A cysteine flanked by hydrophobic side chains and acidic groups marks a largely helical site on a replicative DNA helicase from Bacillaceae, the target of a 94-residue minibinder.

Target sequence: MTSKLFNQEAEQAVLGAILVEGSLIHECTLLPMHFSPGSHQLIFQAMRGVGGSRQEVDIVSVTTKLGDLLGQVGGLNYLCDLADTVPTTANFTFYEGSI

Starting binder: MIEALREILRFVKRVDSEEKQLAVLKLFSAEKQEIEAAMSGKTSRRARRRRRREIRRLYRRLKRLMSRRELRRMLRGVRRYLRRLRAELRRKAQ

The two are predicted to dock like this:
């Protein structure tokens, strides 16, 4: 058995960028399994669900999609922290590649 | 634009209930979408009227949930962001 090593900062940058600019979900080639198990996978799955329904991806729509799972991912505070982490969305491809 | 967004997010993190947090974020999202719709012209009149009604309802709700000081602080941040958004969309149209 070998544990996959995860790059938490890259994961946070990708998720934060998508929260700031929701259209990036459609440019993202990652799968939920590429993220750390737990909160990041749940958040990314919610983003895919919102995007797949052709809804705009943002903190509100992701929160609604998460529903009862919101507490498990750290609540609205963590989603706000993710969005606050991103200095620019222009480097999305670099962040994505670091996962 | 990012700094204006961060100001709103910091305000949201400081309020004392998830109900207030969500109401502020819903108001912010609806106001942003209304400016985008007004500048693009691609959204139906019915959808825009529905959004404007939702915005009014959210303002009334927040007036009941927040002190005058909290409300003023929130509105200052949201209005600052929306002014910058409007300016940005005008530049892109050129």
């Amino acid at each position: 058995m070998t544990s996959k090593l995860f790059n938490q900062e890259a994961e946070q940058a990708v998720l934060g960028a998508i929260l700031v600019e929701g259209s990036l979900i459609h440019e993202c080639t990652l799968l939920p399994m590429h993220f750390s198990p737990g909160s990041h996978q749940l958040i990314f799955q919610a983003m895919r669900g919102v995007g797949g329904s052709r809804q705009e991806v943002d903190i509100v729509s992701v929160t609604t999609k998460l529903g009862d799972l919101l507490g498990q991912v750290g609540g609205l505070n963590y989603l706000c922290d993710l969005a606050d982490t991103v200095p620019t969305t222009a480097n999305f491809t670099f962040y994505e590649g670091s996962i | 634009m990012i700094e204006a967004l961060r100001e709103i997010l910091r305000f949201v993190k400081r309020v004392d209930s998830e109900e207030k947090q969500l109401a502020v974020l819903k108001l912010f999202s609806a106001e942003k979408q209304e400016i985008e719709a007004a500048m693009s012209g691609k959204t139906s009149r019915r959808a825009r009227r529905r959004r404007r009604r939702e915005i009014r309802r959210l303002y009334r709700r927040l007036k009941r949930l927040m002190s005058r000081r909290e409300l003023r602080r929130m509105l200052r941040g949201v209005r600052r962001y929306l002014r910058r958004l409007r300016a940005e969309l005008r530049r892109k149209a050129q």

Every structure and every shift in binding described here is computed, not measured.

The binder starts with its first two helices against the site. In each candidate, the mutated residues are the binder's and their partners are the target's, and the baseline is the best design so far.

The first candidate changes methionine 1 to tryptophan, at a loop position with no lasting target contact. The mutation keeps predicted affinity near baseline and is not retained. Trp1 rests against Val20, apparently to little benefit.

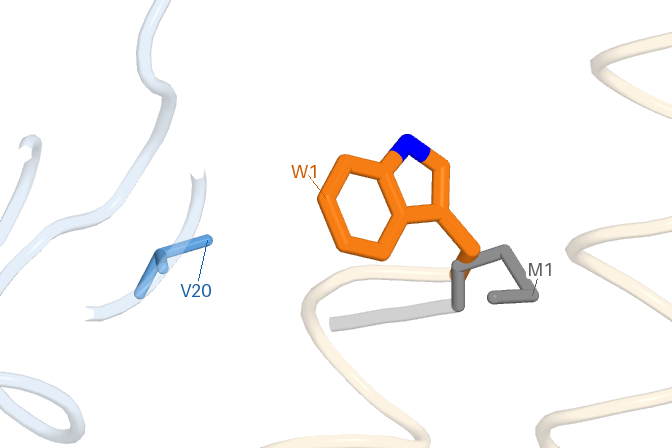
Methionine 1 (gray) to tryptophan (orange), with target Val20 (blue). Throughout, dashed lines are the polar contacts of just the one model drawn; a bond that most other predictions lack is treated as absent in the text.

Leucine 25 to glutamine alters a helix 2 residue that grazes Ile59, Val60 and Leu76. This pushes predicted binding sharply downward. No reliable bound arrangement emerges, probably because a polar amide is poorly suited to these hydrophobic neighbors.

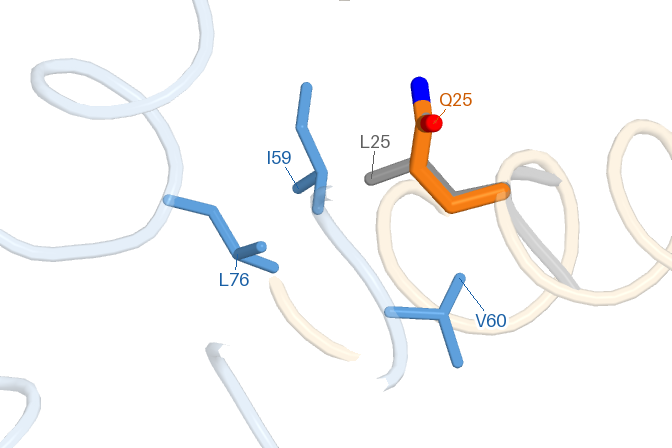
Leucine 25 to glutamine, overlaid on the earlier pose, with target Ile59, Val60 and Leu76.

Glutamate 18 to glutamine removes the charge from a helix 2 residue lying against Leu76. Modelled binding is about the same, and Glu18 stays. Gln18 only brushes Leu70 and Leu76, suggesting that neither the charge nor the closer packing matters much.

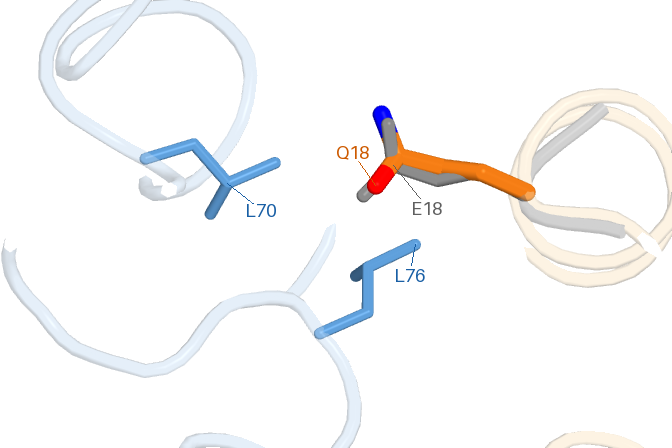
Glutamate 18 to glutamine, with target Leu70 and Leu76.

Lysine 13 to histidine replaces a helix 1 residue that leans on Cys80 and forms a salt bridge with Asp81. There is reason to expect weaker binding. The new contacts are uncertain, but histidine, shorter and mostly neutral, is unlikely to preserve the bridge.

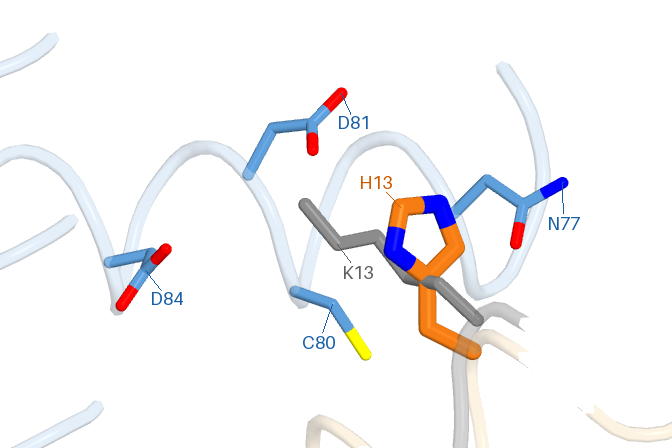
Lysine 13 to histidine, with target Asn77, Cys80, Asp81 and Asp84.

The next candidate combines isoleucine 2 to leucine with tyrosine 81 to phenylalanine. Ile2, in helix 1, skims Val86, Pro87 and Thr88, while the binder's Tyr81, in helix 4, has no stable partner. This variant seems, by prediction, to bind more strongly, and it becomes the baseline. Leu2 settles against Val20, although binder Gln21 loses its packing with Leu76. The new hydrophobic contact is a plausible cause, but the two mutations cannot be credited separately.

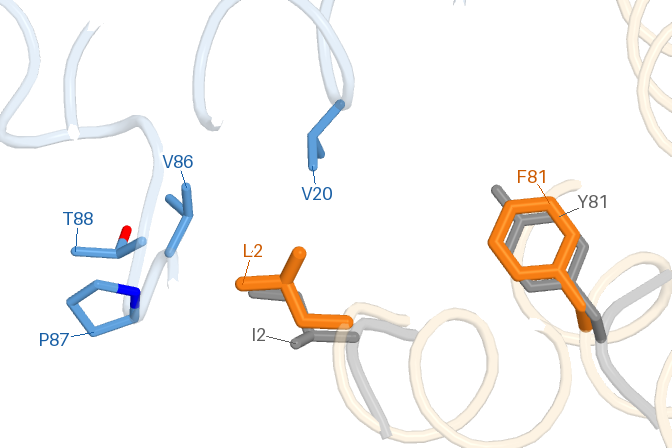
Isoleucine 2 to leucine and tyrosine 81 to phenylalanine, with target Val20, Val86, Pro87 and Thr88.

Arginine 6 to glutamine is paired with glutamine 21 to asparagine. Arg6, in helix 1, hydrogen-bonds to the backbone of Asp84 and Val86, and also packs and forms a salt bridge with Asp84. Gln21, in helix 2, hydrogen-bonds to Asn77. Together the mutations greatly lower predicted affinity, leaving no dependable pose. Both side chains are shorter and may fail to reach their partners, though either could account for the loss.

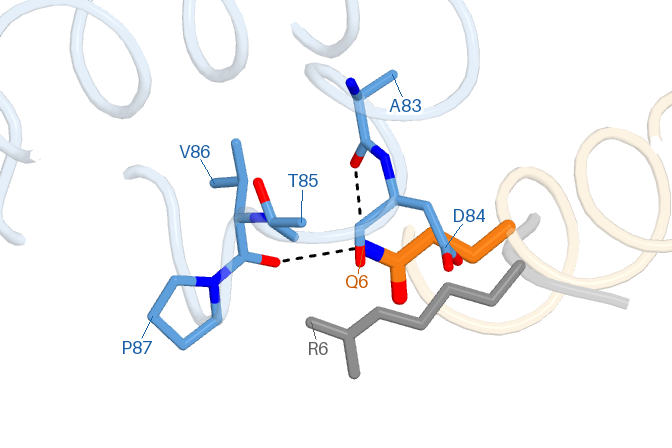
Arginine 6 to glutamine, with target Ala83 through Pro87.

Lysine 13 to valine comes with serine 29 to proline. Lys13 engages Cys80 and Asp81, and Ser29, in helix 2, hydrogen-bonds to Asp58. The pair drives computed binding far downward, and the binder cannot be placed with confidence. Valine cannot form a salt bridge, while proline lacks a hydroxyl and can distort a helix, so both may contribute.

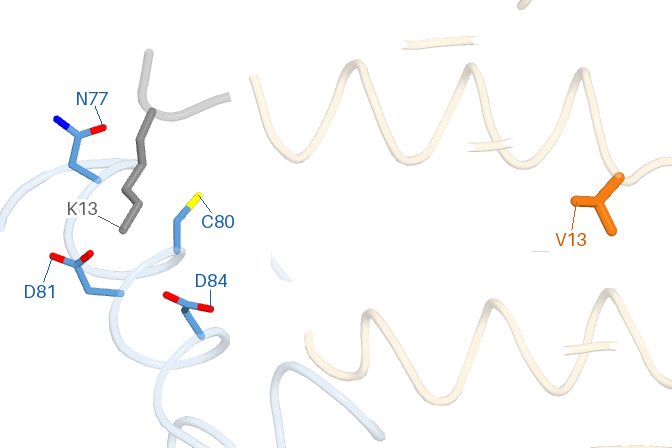
Lysine 13 to valine, overlaid on the earlier pose, with target Asn77, Cys80, Asp81 and Asp84.

Phenylalanine 28 to glutamine changes a helix 2 residue with no persistent target contact. Predicted binding is stronger, and the mutation joins the baseline. Gln28 has no partner either, but binder Lys32 regains a salt bridge with Glu56 seen in the starting design. The effect may be indirect, through a small adjustment of the helix.

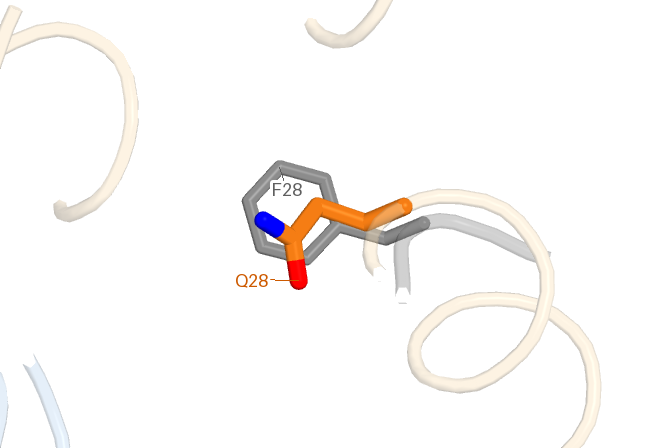
Phenylalanine 28 to glutamine, with no target residue near enough to draw.

Leucine 5 to isoleucine and arginine 6 to isoleucine alter neighbors in helix 1. Leu5 sits against Val20, and Arg6 holds Asp84 and Val86. Much weaker binding is to be expected. Ile5 scarcely reaches Val20, and Ile6 merely grazes Asp84. Losing arginine's hydrogen bonds and charge is probably costly, but looser packing at position 5 may share the blame.

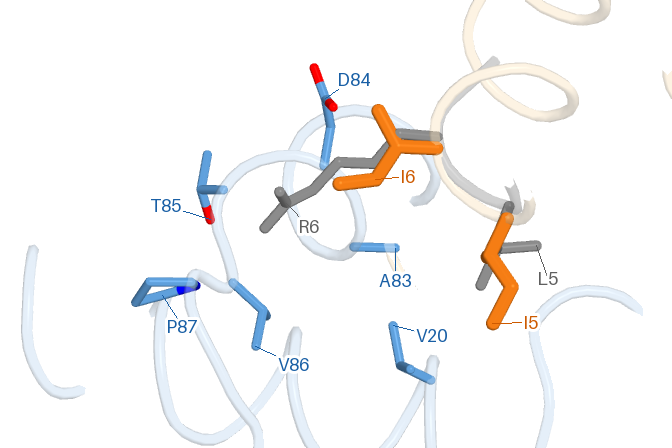
Leucine 5 and arginine 6 to isoleucine, with target Val20 and Ala83 through Pro87.

Valine 12 to isoleucine enlarges a helix 1 residue in light contact with Cys80. The modelled variant appears to bind less strongly than the baseline. Ile12 touches Cys80 just as lightly, and binder Leu25 gains packing against Ile59 and Leu76, so the contacts do not explain the decline.

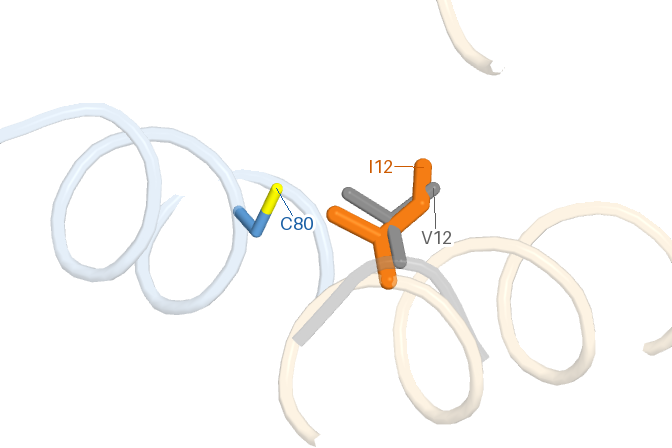
Valine 12 to isoleucine, with target Cys80.

Lysine 26 to methionine replaces a helix 2 residue resting on Val60. Predicted affinity stays around baseline, and Lys26 is kept. Methionine makes the same contact, which suggests that lysine serves here through its hydrocarbon stem.

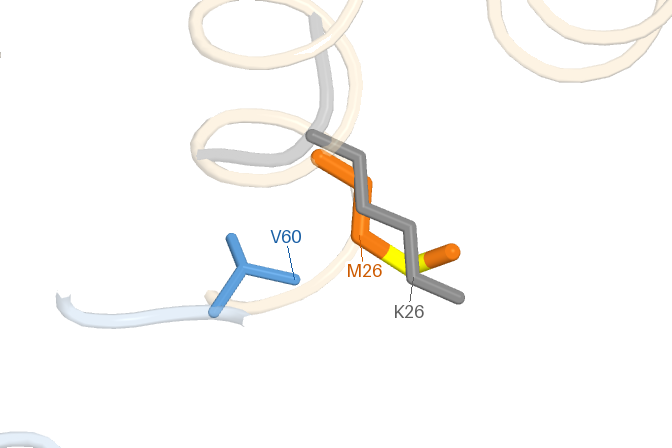
Lysine 26 to methionine, with target Val60.

Valine 12 to glutamate puts a charge at the position that brushes Cys80. This sends predicted binding steeply downward, with no trustworthy pose. A carboxylate may be partly buried or repelled by the target's nearby aspartates. Since isoleucine also fares worse, size may matter as well.

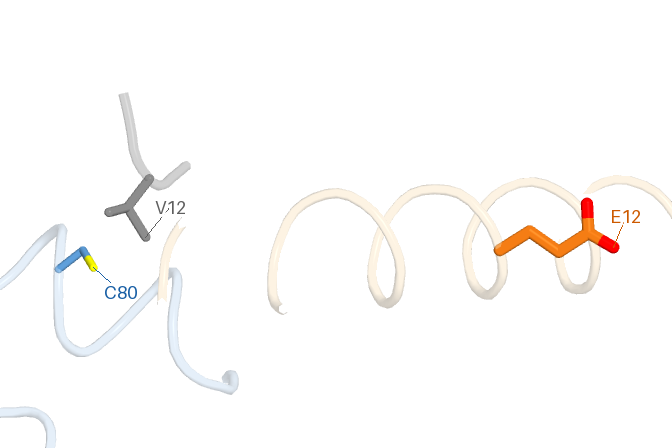
Valine 12 to glutamate, overlaid on the earlier pose, with target Cys80.

Leucine 25 to glutamate changes the residue bordering Ile59, Val60 and Leu76. Computed binding is far weaker, and the binder's placement is uncertain. As with glutamine, the likely cost is stripping water from a polar group on a surface that offers little in return.

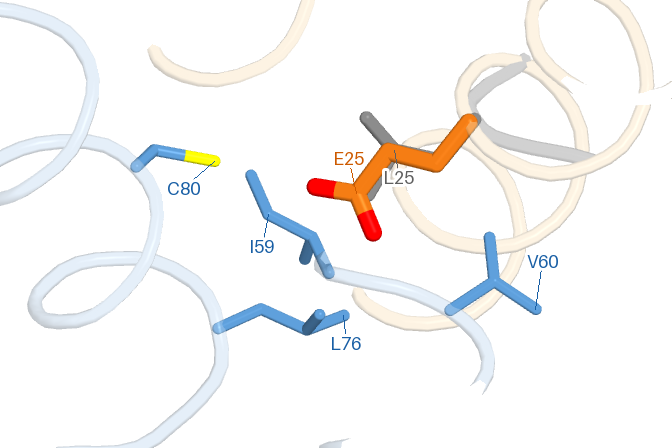
Leucine 25 to glutamate, overlaid on the earlier pose, with target Ile59, Val60, Leu76 and Cys80.

Leucine 5 to tyrosine introduces a ring where leucine meets Val20. There is reason to expect stronger binding, and Tyr5 is carried forward. Its partner is still Val20, but the broad aromatic face may cover that hydrophobic surface more fully.

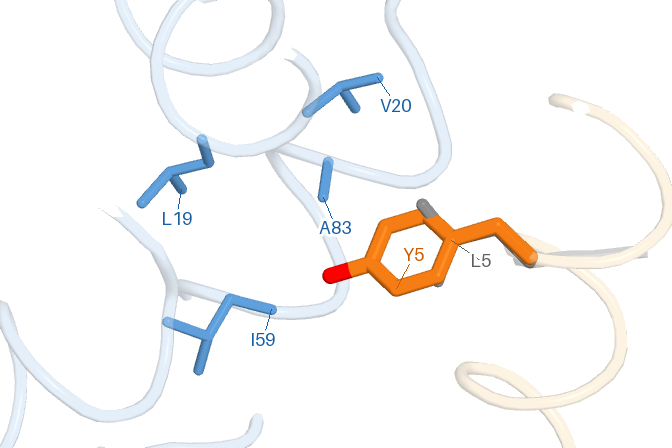
Leucine 5 to tyrosine, with target Leu19, Val20, Ile59 and Ala83.

Tyrosine 5 to isoleucine exchanges that ring on Val20 for a side chain branched near the backbone. The variant is predicted to bind less strongly than the baseline. Ile5 again makes only glancing contact with Val20, suggesting that it lacks the reach of leucine or tyrosine here.

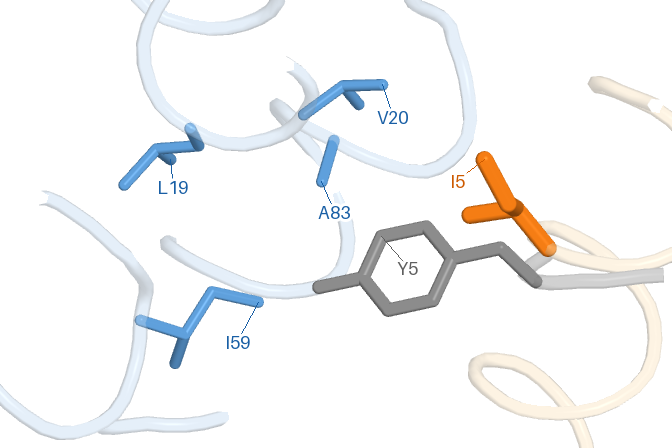
Tyrosine 5 to isoleucine, with target Leu19, Val20, Ile59 and Ala83.

Lysine 92 to arginine alters a helix 4 residue without a regular target partner. Modelled affinity remains close to baseline, and Lys92 stays. Arg92 preserves the charge and likewise finds no partner, which probably explains the indifference.

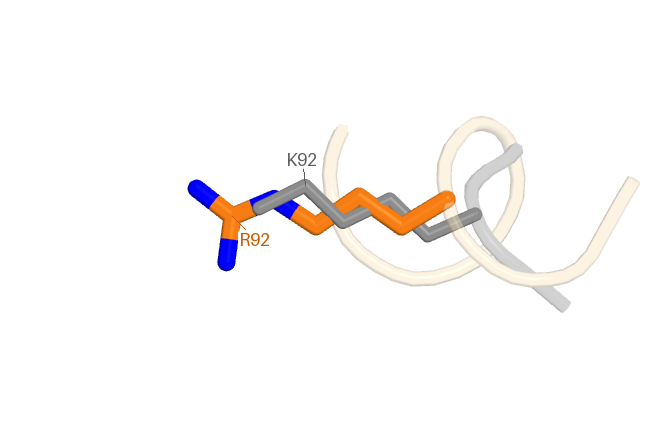
Lysine 92 to arginine, with no target residue near enough to draw.

The best design overall is: MLEAYREILRFVKRVDSEEKQLAVLKLQSAEKQEIEAAMSGKTSRRARRRRRREIRRLYRRLKRLMSRRELRRMLRGVRRFLRRLRAELRRKAQ

It carries Leu2, Tyr5, Gln28 and Phe81, and is predicted to bind far better than the starting design, with a confidently modelled interface.

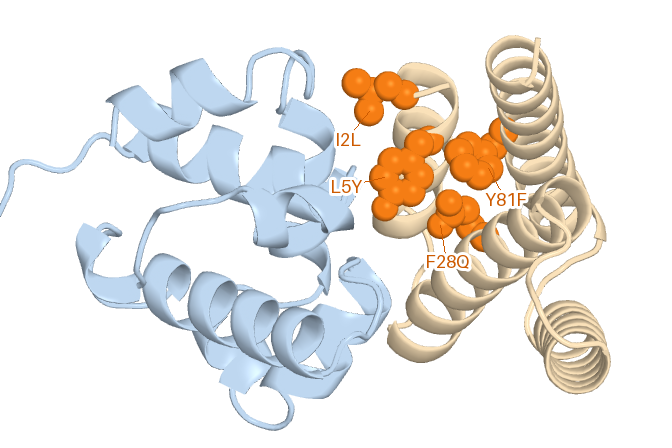
The final complex, with the target pale blue, the binder pale orange and the mutated side chains as orange spheres.

The predictions favor a binder that covers the target's hydrophobic patches and meets the acidic groups around them with positive charges and hydrogen bond donors. On helix 1, Leu2 and an aromatic Tyr5 cover target Val20, and Leu9 lies against Ala83 and Asp84. Long basic side chains suit the acidic stretch: binder Arg6 hydrogen-bonds to the backbone of Asp84 and Val86, while Arg10 and Lys13 form salt bridges with Asp84 and Asp81, respectively. On helix 2, Leu22 and Leu25 supply nonpolar contact with target Leu76, and either lysine or methionine at 26 suits Val60. The binder's polar Gln21 and Ser29 reach Asn77 and Asp58, and its Lys32 and Gln33 engage Glu56. Away from direct contact, glutamine is preferred to phenylalanine at 28.

The predictions disfavor glutamine or glutamate at binder position 25, a larger or acidic residue at 12, isoleucine at 5 and histidine at 13. Replacing Arg6, shortening Gln21 and placing proline at 29 are also suspect, though that evidence comes only from paired mutations. Even where contact looks slight, as it first does at 12 and 25, they favor keeping a nonpolar side chain that fits.